An arginine projects from a helix of the target, offering charge and hydrogen bonds beside a patch of valines and isoleucines. The target is an anti-sigma factor antagonist from an unclassified Streptomyces, possibly a single domain of it, and the binder is a nanobody. All structures and binding effects here are inferred by computation, not observed.

Target sequence: MTSRPSAPKRLTTASRLIGQVTVLALTGAIDHDSVGHFAQGLAAIQGPAPKRIVVDFTQVTFMDSTGINVLVSTYRALQGSDGWIRVAGAAEGVLRVIQIVGVDTVIPCYSALEQALEA

Starting nanobody: QVQLQESGGGLVQAGGSLRLSCAASGHTSSILVYGWFRQAPGKEREFVGAILDVVSRTSYADSVKDRFTISRDNAKNTVYLEMNNLKPEDTAVYYCAALELFRIYAPTPEQYSYWGQGTQVTVSS

Predicted starting complex, target first:
């Protein structure tokens, strides 16, 4: 008898440090079933304050309001420091979700990772 | 836990103005929406307006639009309801409420996790 592999995760995360900025790359869909992985990826970011985070949305296929809650909560937590959070590479549909709620007025969104890093 | 304390209620003549305050204390960093509700005797609690704290976006019930304004003072951890051109039908107990989930439109009392004790506003003709 062989064990079956677990089902693929709906959302995966990977982080890397570029200079003093942590890039959290997301792959897949962000919804109520998967948003915990997004939150865990952010919580796993280590290092001294102030935290500087670019969330790379290049491979995000979908996001609902649960993802907005994670972005806003992270922004709020960083306001007590000189840290920041930025979004890079969100596709048109995902970017529209961010823009409709007005979150782009406080979390800057860039079309490319390089722009978010240099801003 | 979050505690909310309203103040600033009282008696005012029709056409007058009043500013209510809602002081928030405790674990307030988790709060993403502050709402104002009111309840007249014999009626259900009704939505007045809300502010999405982080983006400072406001929404209002049609009955108070253009007369009421919600604002936030981050330094004092306080939300305000400025009420202008008050009418007798604005007479009610006004409640401050808070929600830990980011929602653009949260007009239903059941959406809110924390509530103040209320402050009476009475508008005489």
């Amino acid at each position: 008898m062989t064990s079956r592999p677990s089902a693929p995760k709906r959302l995966t995360t990977a982080s890397r440090l570029i200079g003093q900025v942590t890039v959290l790359a997301l792959t897949g869909a962000i919804d109520h079933d998967s948003v915990g992985h997004f939150a865990q990826g952010l919580a796993a970011i280590q290092g001294p304050a102030p935290k500087r985070i670019v969330v790379d949305f290049t491979q995000v296929t979908f996001m609902d309001s649960t993802g907005i809650n994670v972005l806003v909560s992270t922004y709020r937590a960083l306001q007590g420091s000189d840290g920041w959070i930025r979004v890079a590479g969100a596709a048109e549909g995902v970017l529209r979700v961010i823009q409709i709620v007005g979150v782009d007025t406080v979390i800057p969104c860039y079309s490319a990772l390089e722009q978010a890093l240099e801003a | 836990q979050v505690q909310l304390q309203e103040s600033g209620g009282g008696l005012v003549q029709a056409g007058g103005s009043l500013r209510l305050s809602c002081a928030a204390s405790g674990h307030t960093s988790s709060i993403l929406v502050y709402g104002w509700f009111r309840q007249a005797p014999g009626k259900e609690r009704e939505f007045v307006g809300a502010i999405l704290d982080v983006v400072s976006r406001t929404s209002y019930a049609d009955s108070v639009k253009d007369r009421f304004t919600i604002s936030r003072d981050n330094a004092k951890n306080t939300v305000y309801l400025e009420m202008n051109n008050l009418k007798p039908e604005d007479t009610a107990v006004y409640y401050c409420a808070a929600l830990e989930l980011f929602r653009i439109y949260a007009p239903t009392p059941e959406q809110y996790s924390y509530w103040g004790q209320g402050t009476q506003v009475t508008v005489s003709s």

Numbering is sequential along each chain, rather than by an antibody scheme. The arginine is target Arg76. At the start it forms a salt bridge with binder Asp53 in CDR2 and hydrogen bonds to the CDR1 backbone. Binder Phe102, in CDR3, rests against target Ile68, Val72, Val101 and Val103.

## Design 1: CDR3 substitutions

Together, binder Leu101→Gly, Ile104→Leu and Thr108→Ser are expected to reduce affinity. Originally Leu101 grazes target Asn69, Ile104 lies against target Val101, and Thr108 makes no lasting contact. The variant cannot be placed reliably on the target. Glycine may loosen the loop, but its effect cannot be separated from the others.

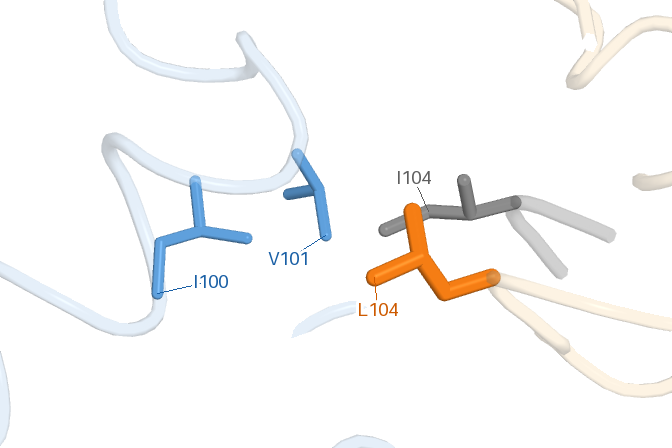
Binder Ile104→Leu near target Ile100 and Val101, with the old side chain gray, the new one orange and target residues blue. In every panel, a dashed line is a polar contact in that particular model; the description keeps to bonds found in a majority of the models.

## Design 2: Positions 54 and 101

A reduction in affinity is expected from binder Val54→Leu with Leu101→Ser. Val54, in CDR2, nestles against target Val72, Tyr75 and Arg76, whereas Leu101 is peripheral. The longer leucine might crowd the helix, although no dependable complex emerges to show this.

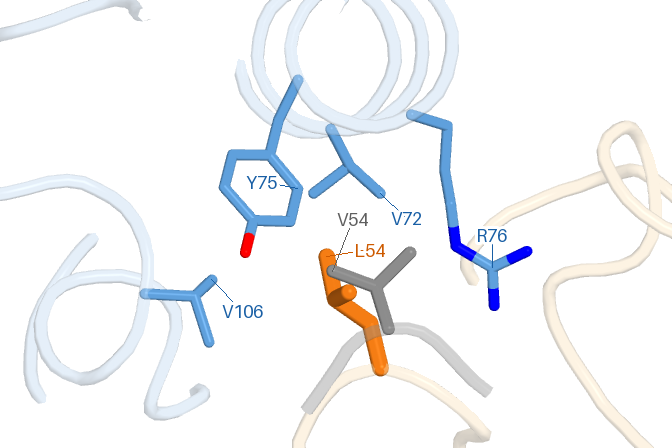
Binder Val54→Leu beside target Val72, Tyr75, Arg76 and Val106.

## Design 3: Positions 32 and 104

Binder Leu32→Tyr and Ile104→Leu are expected to enhance affinity. In CDR1, Leu32 only skims target Asn69, Val72, Ser73 and Arg76, while Tyr32 settles against Val72 and Arg76. An aromatic ring offers a broad surface to both a valine and an arginine, a plausible source of the gain. Leu104 touches target Ile100 and Val101 only lightly, and a like-charge approach between binder framework Arg72 and target Arg76 disappears. Both changes are carried forward.

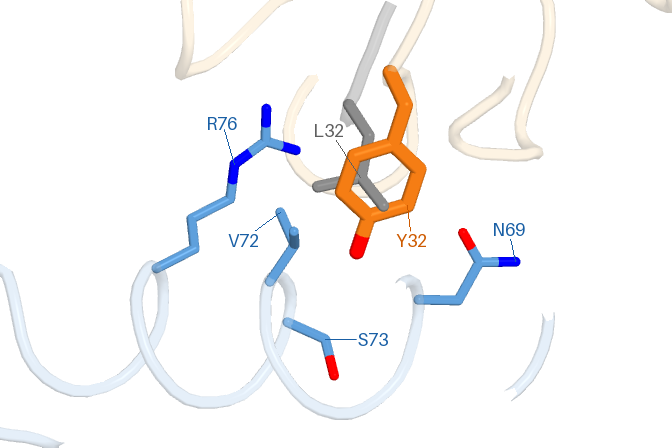
Binder Leu32→Tyr with target Asn69, Val72, Ser73 and Arg76.

## Design 4: CDR1 and the CDR3 ring

Combining binder Ser29→Asn, Val33→Thr and Phe102→Tyr is expected to enhance affinity over design 3. Position 29 keeps its backbone hydrogen bond to target Arg76, and position 33 has no stable contact either way. Tyr102 retains the phenylalanine's hydrophobic neighbours and its backbone hydrogen bond to target Asn69, though it no longer leans on that residue. Binder Arg57 gains contact with target Val101. These small shifts do not clearly explain the gain. All three changes stay in the best design so far.

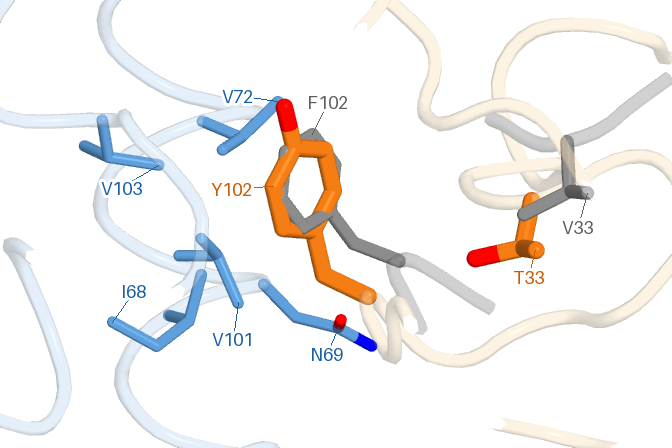
Binder Phe102→Tyr and Val33→Thr, shown with target Ile68, Asn69, Val72, Val101 and Val103.

## Design 5: Leucine and glutamate

With binder Tyr32→Leu and Leu101→Glu, affinity is expected to fall. In design 4, Tyr32 contacts target Asn69, Val72 and Arg76 and hydrogen bonds to the arginine; leucine keeps only Asn69. Leu101 rests on target Ser65 and Thr66, but glutamate merely brushes Ser65 and Asn69. Binder Glu100 also loses its backbone hydrogen bond to Asn69. A new contact between binder Val55 and target Val106 apparently cannot compensate.

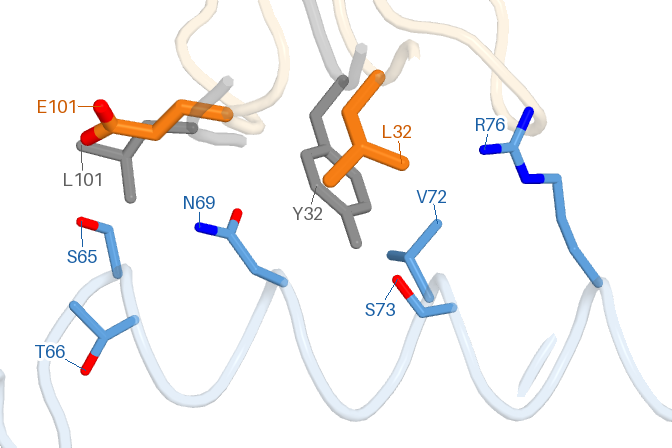
Binder Tyr32→Leu and Leu101→Glu facing target Ser65, Thr66, Asn69, Val72, Ser73 and Arg76.

## Design 6: A pair of histidines

Binder Tyr32→His and Asp53→His are expected to reduce affinity sharply. His32 hydrogen bonds to target Ser73 and Arg76 but gives up Val72. His53 still touches Arg76, without the salt bridge, and binder Val55 loses target Val103. Mostly uncharged at neutral pH, histidine is probably a poor substitute for a carboxylate opposite arginine.

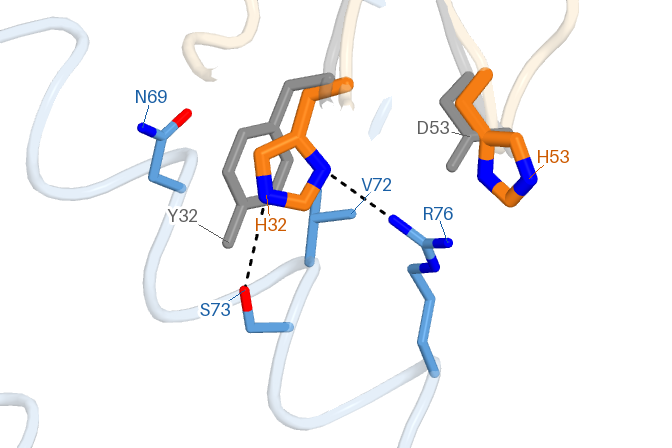
Binder Tyr32→His and Asp53→His around target Asn69, Val72, Ser73 and Arg76.

## Design 7: Positions 32 and 55

A large drop in affinity is expected for binder Tyr32→Leu with Val55→Ile. The first change removes the ring beside target Arg76. The second enlarges a CDR2 side chain that sits against target Gly102 and Val103. The resulting binding mode is too uncertain for new contacts to be read.

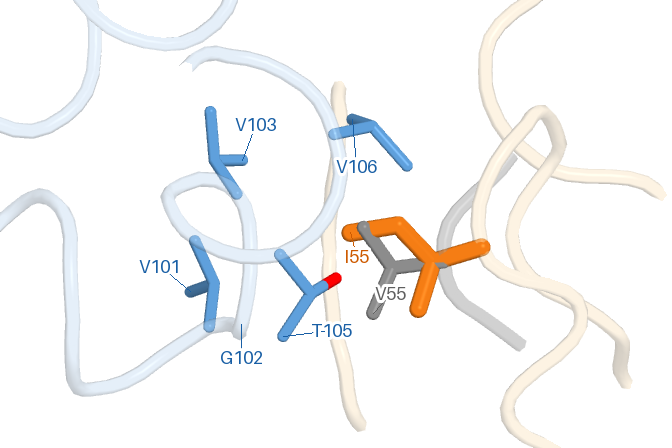
Binder Val55→Ile near target Val101, Gly102, Val103, Thr105 and Val106.

## Design 8: Positions 32, 55 and 101

Binder Tyr32→Leu, Val55→Ile and Leu101→Glu are expected to reduce affinity greatly. No reliable arrangement replaces the old contacts with target Arg76, Gly102 and Ser65. Only Ile55 distinguishes this from design 5, whose predicted loss is milder, so the extra bulk seems unhelpful alongside Leu32 and Glu101.

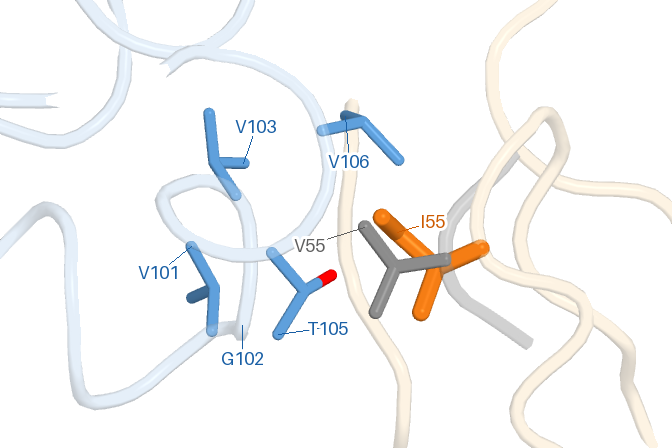
Binder Val55→Ile and the target stretch comprising Val101, Gly102, Val103, Thr105 and Val106.

## Design 9: Positions 32, 55 and 105

Affinity is expected to decline steeply with binder Tyr32→Leu, Val55→Ile and Tyr105→Phe. Binder Tyr105, in CDR3, has no persistent target partner, and the variant finds no convincing placement. Design 7 fares similarly with that hydroxyl intact, which points to the shared changes.

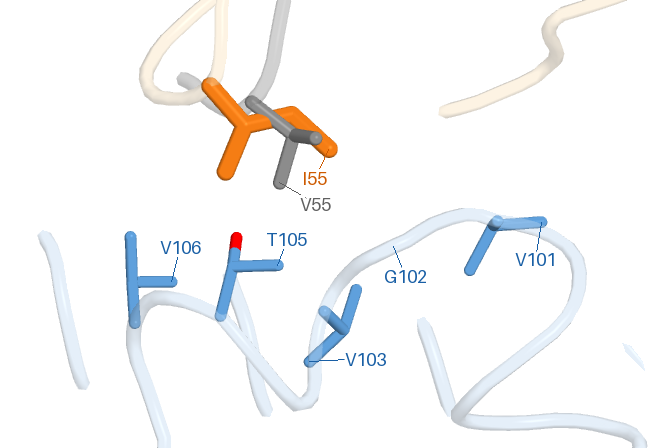
Binder Val55→Ile alongside target Val101, Gly102, Val103, Thr105 and Val106.

## Design 10: Phenylalanine and proline

Binder Tyr32→Phe with Leu101→Pro is expected to reduce affinity substantially. Phenylalanine keeps the ring beside target Arg76 but lacks the hydroxyl. Proline replaces the leucine at target Ser65 and Thr66 and constrains the backbone next to binder Tyr102. Either could matter, and the modelled complex is too doubtful to decide.

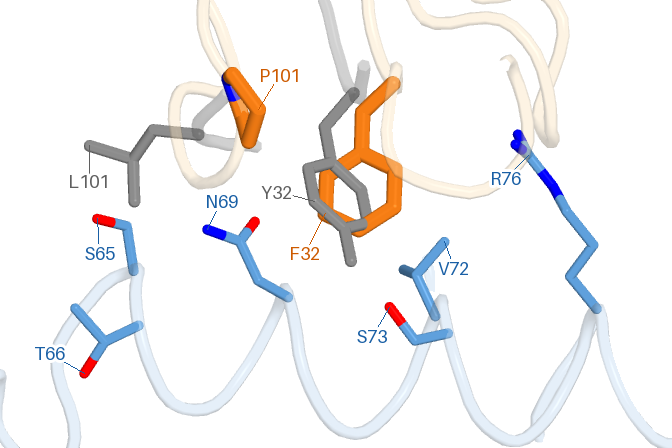
Binder Tyr32→Phe and Leu101→Pro with target Ser65, Thr66, Asn69, Val72, Ser73 and Arg76.

## Design 11: Neighbours in CDR2

For binder Leu52→Phe and Asp53→Pro, the expected loss of affinity is large. Leu52 lies against target Val101, and Asp53 pairs with target Arg76. The variant's position is unresolved, but proline cannot form a salt bridge. As in design 6, removing the acid is a likely cause, though added bulk or backbone strain may contribute.

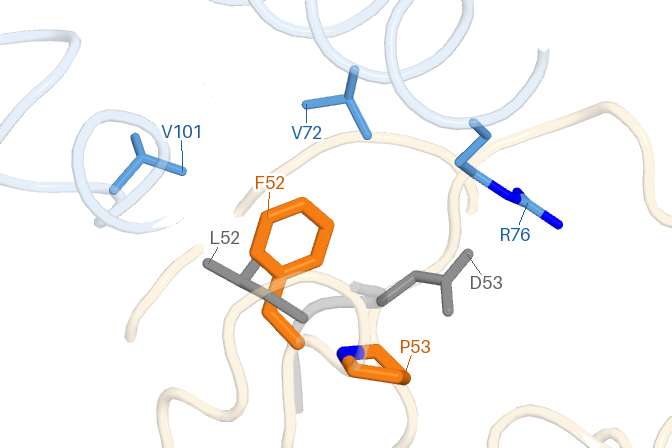
Binder Leu52→Phe and Asp53→Pro near target Val72, Arg76 and Val101.

## Design 12: Positions 32, 56 and 101

Binder Tyr32→Leu, Ser56→Gly and Leu101→Glu are expected to reduce affinity. Leu32 again keeps only target Asn69, Glu101 just reaches that same residue, and the backbone hydrogen bond from binder Glu100 is lost. Position 56, in CDR2, makes no regular contact as serine or glycine. The resemblance to design 5 suggests that it matters little here.

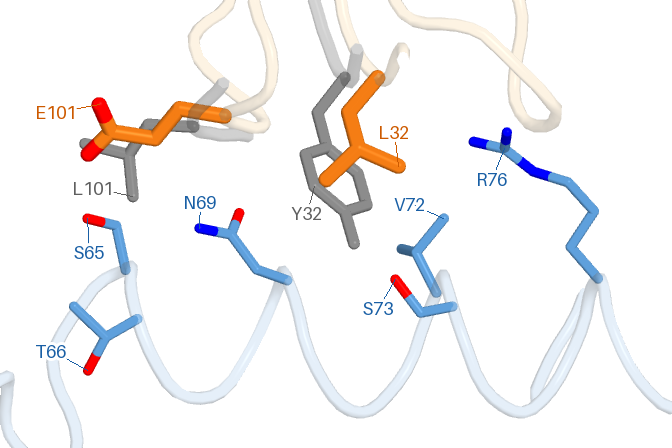
Binder Tyr32→Leu and Leu101→Glu opposite target Ser65, Thr66, Asn69, Val72, Ser73 and Arg76.

## Design 13: Positions 52 and 55

Binder Leu52→Asn and Val55→Ile are expected to enhance affinity greatly. Asn52 relinquishes target Val101, while Ile55 keeps target Gly102 and trades Val103 for Val106. CDR3 adjusts too: binder Tyr102 gains a hydrogen bond to the backbone of target Val101, binder Leu104 rests against that valine, and binder Leu101 meets target Asn69. Binder Tyr32, Val54 and Arg57 lose contacts with target Asn69, Arg76 and Val101, respectively.

The smaller, polar Asn52 may leave room for the loops to reseat. Ile55 accompanied large predicted losses in designs with Leu32 and Leu52, so its value appears to depend on its surroundings. Both changes are carried forward.

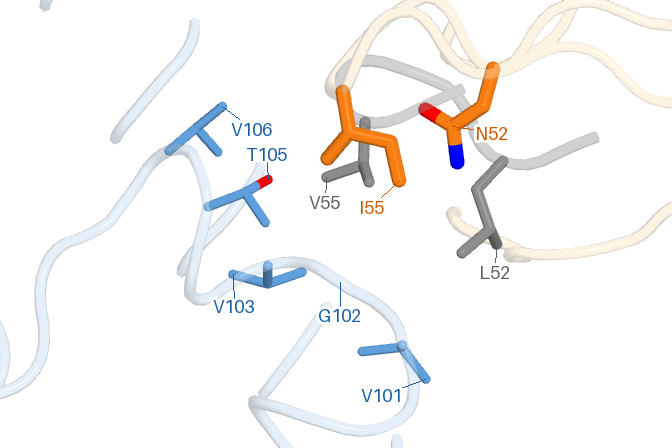
Binder Val55→Ile and Leu52→Asn with target Val101, Gly102, Val103, Thr105 and Val106.

## Design 14: Positions 31 and 104

Relative to design 13, binder Ile31→Thr and Leu104→Ile are expected to reduce affinity markedly. Ile31 hydrogen bonds to target Arg76 through its backbone, which threonine could also do, and Leu104 covers target Val101. No trustworthy complex results. Greater polarity in CDR1 or altered branching in CDR3 might be responsible, but the contacts cannot say.

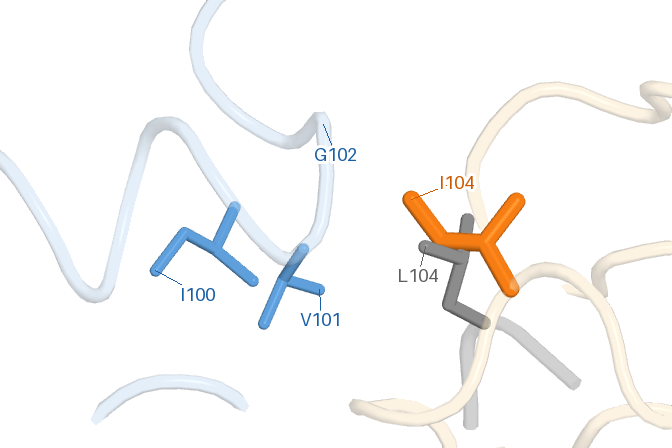
Binder Leu104→Ile beside target Ile100, Val101 and Gly102.

## Design 15: Positions 31 and 101

Binder Ile31→Val and Leu101→Ser are expected to leave affinity essentially unchanged. Val31 preserves the backbone hydrogen bond to target Arg76, while Ser101 only grazes target Asn69, where leucine made firmer contact. Both smaller side chains seem tolerated in this setting, but neither is adopted.

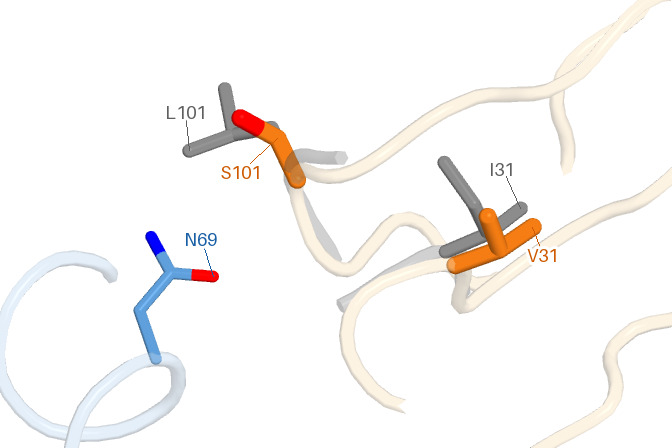
Binder Ile31→Val and Leu101→Ser, shown with target Asn69.

## What the predictions favor

Design 13 is the best overall, with a confidently modelled interface and far higher predicted affinity than the start. It carries Ser29→Asn, Leu32→Tyr, Val33→Thr, Leu52→Asn, Val55→Ile, Phe102→Tyr and Ile104→Leu.

Final nanobody: QVQLQESGGGLVQAGGSLRLSCAASGHTNSIYTYGWFRQAPGKEREFVGAINDVISRTSYADSVKDRFTISRDNAKNTVYLEMNNLKPEDTAVYYCAALELYRLYAPTPEQYSYWGQGTQVTVSS

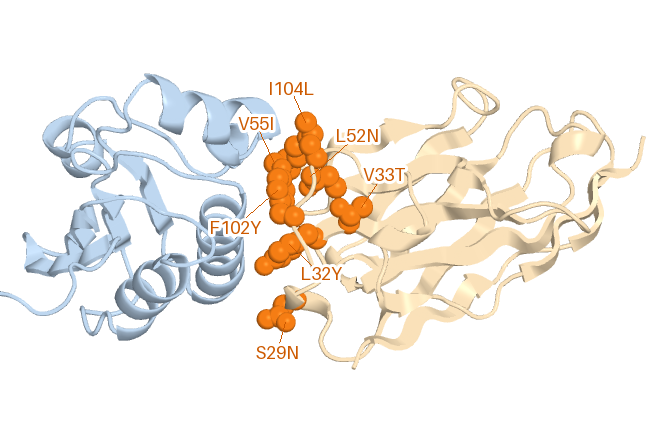
The final complex, with the target pale blue, the binder pale orange and side chains that differ from the start as orange spheres.

Around target Arg76, the predictions favor an acid at binder position 53, tyrosine at 32 and a backbone hydrogen bond from 31. For the target's hydrophobic patch, they favor binder Tyr102, whose ring fits among nonpolar side chains while the residue hydrogen bonds to target Asn69 and the Val101 backbone. Aliphatic binder residues complete the rim: Val54 against target Val72 and Tyr75, Leu104 against target Val101, and Ile55, when accompanied by Asn52 and Tyr32, against target Gly102 and Val106.

They disfavor designs that replace binder Tyr32 or Asp53, or put glycine, proline or glutamate at binder position 101. Because every design combines changes, these preferences are better supported as combinations than as rules for single residues.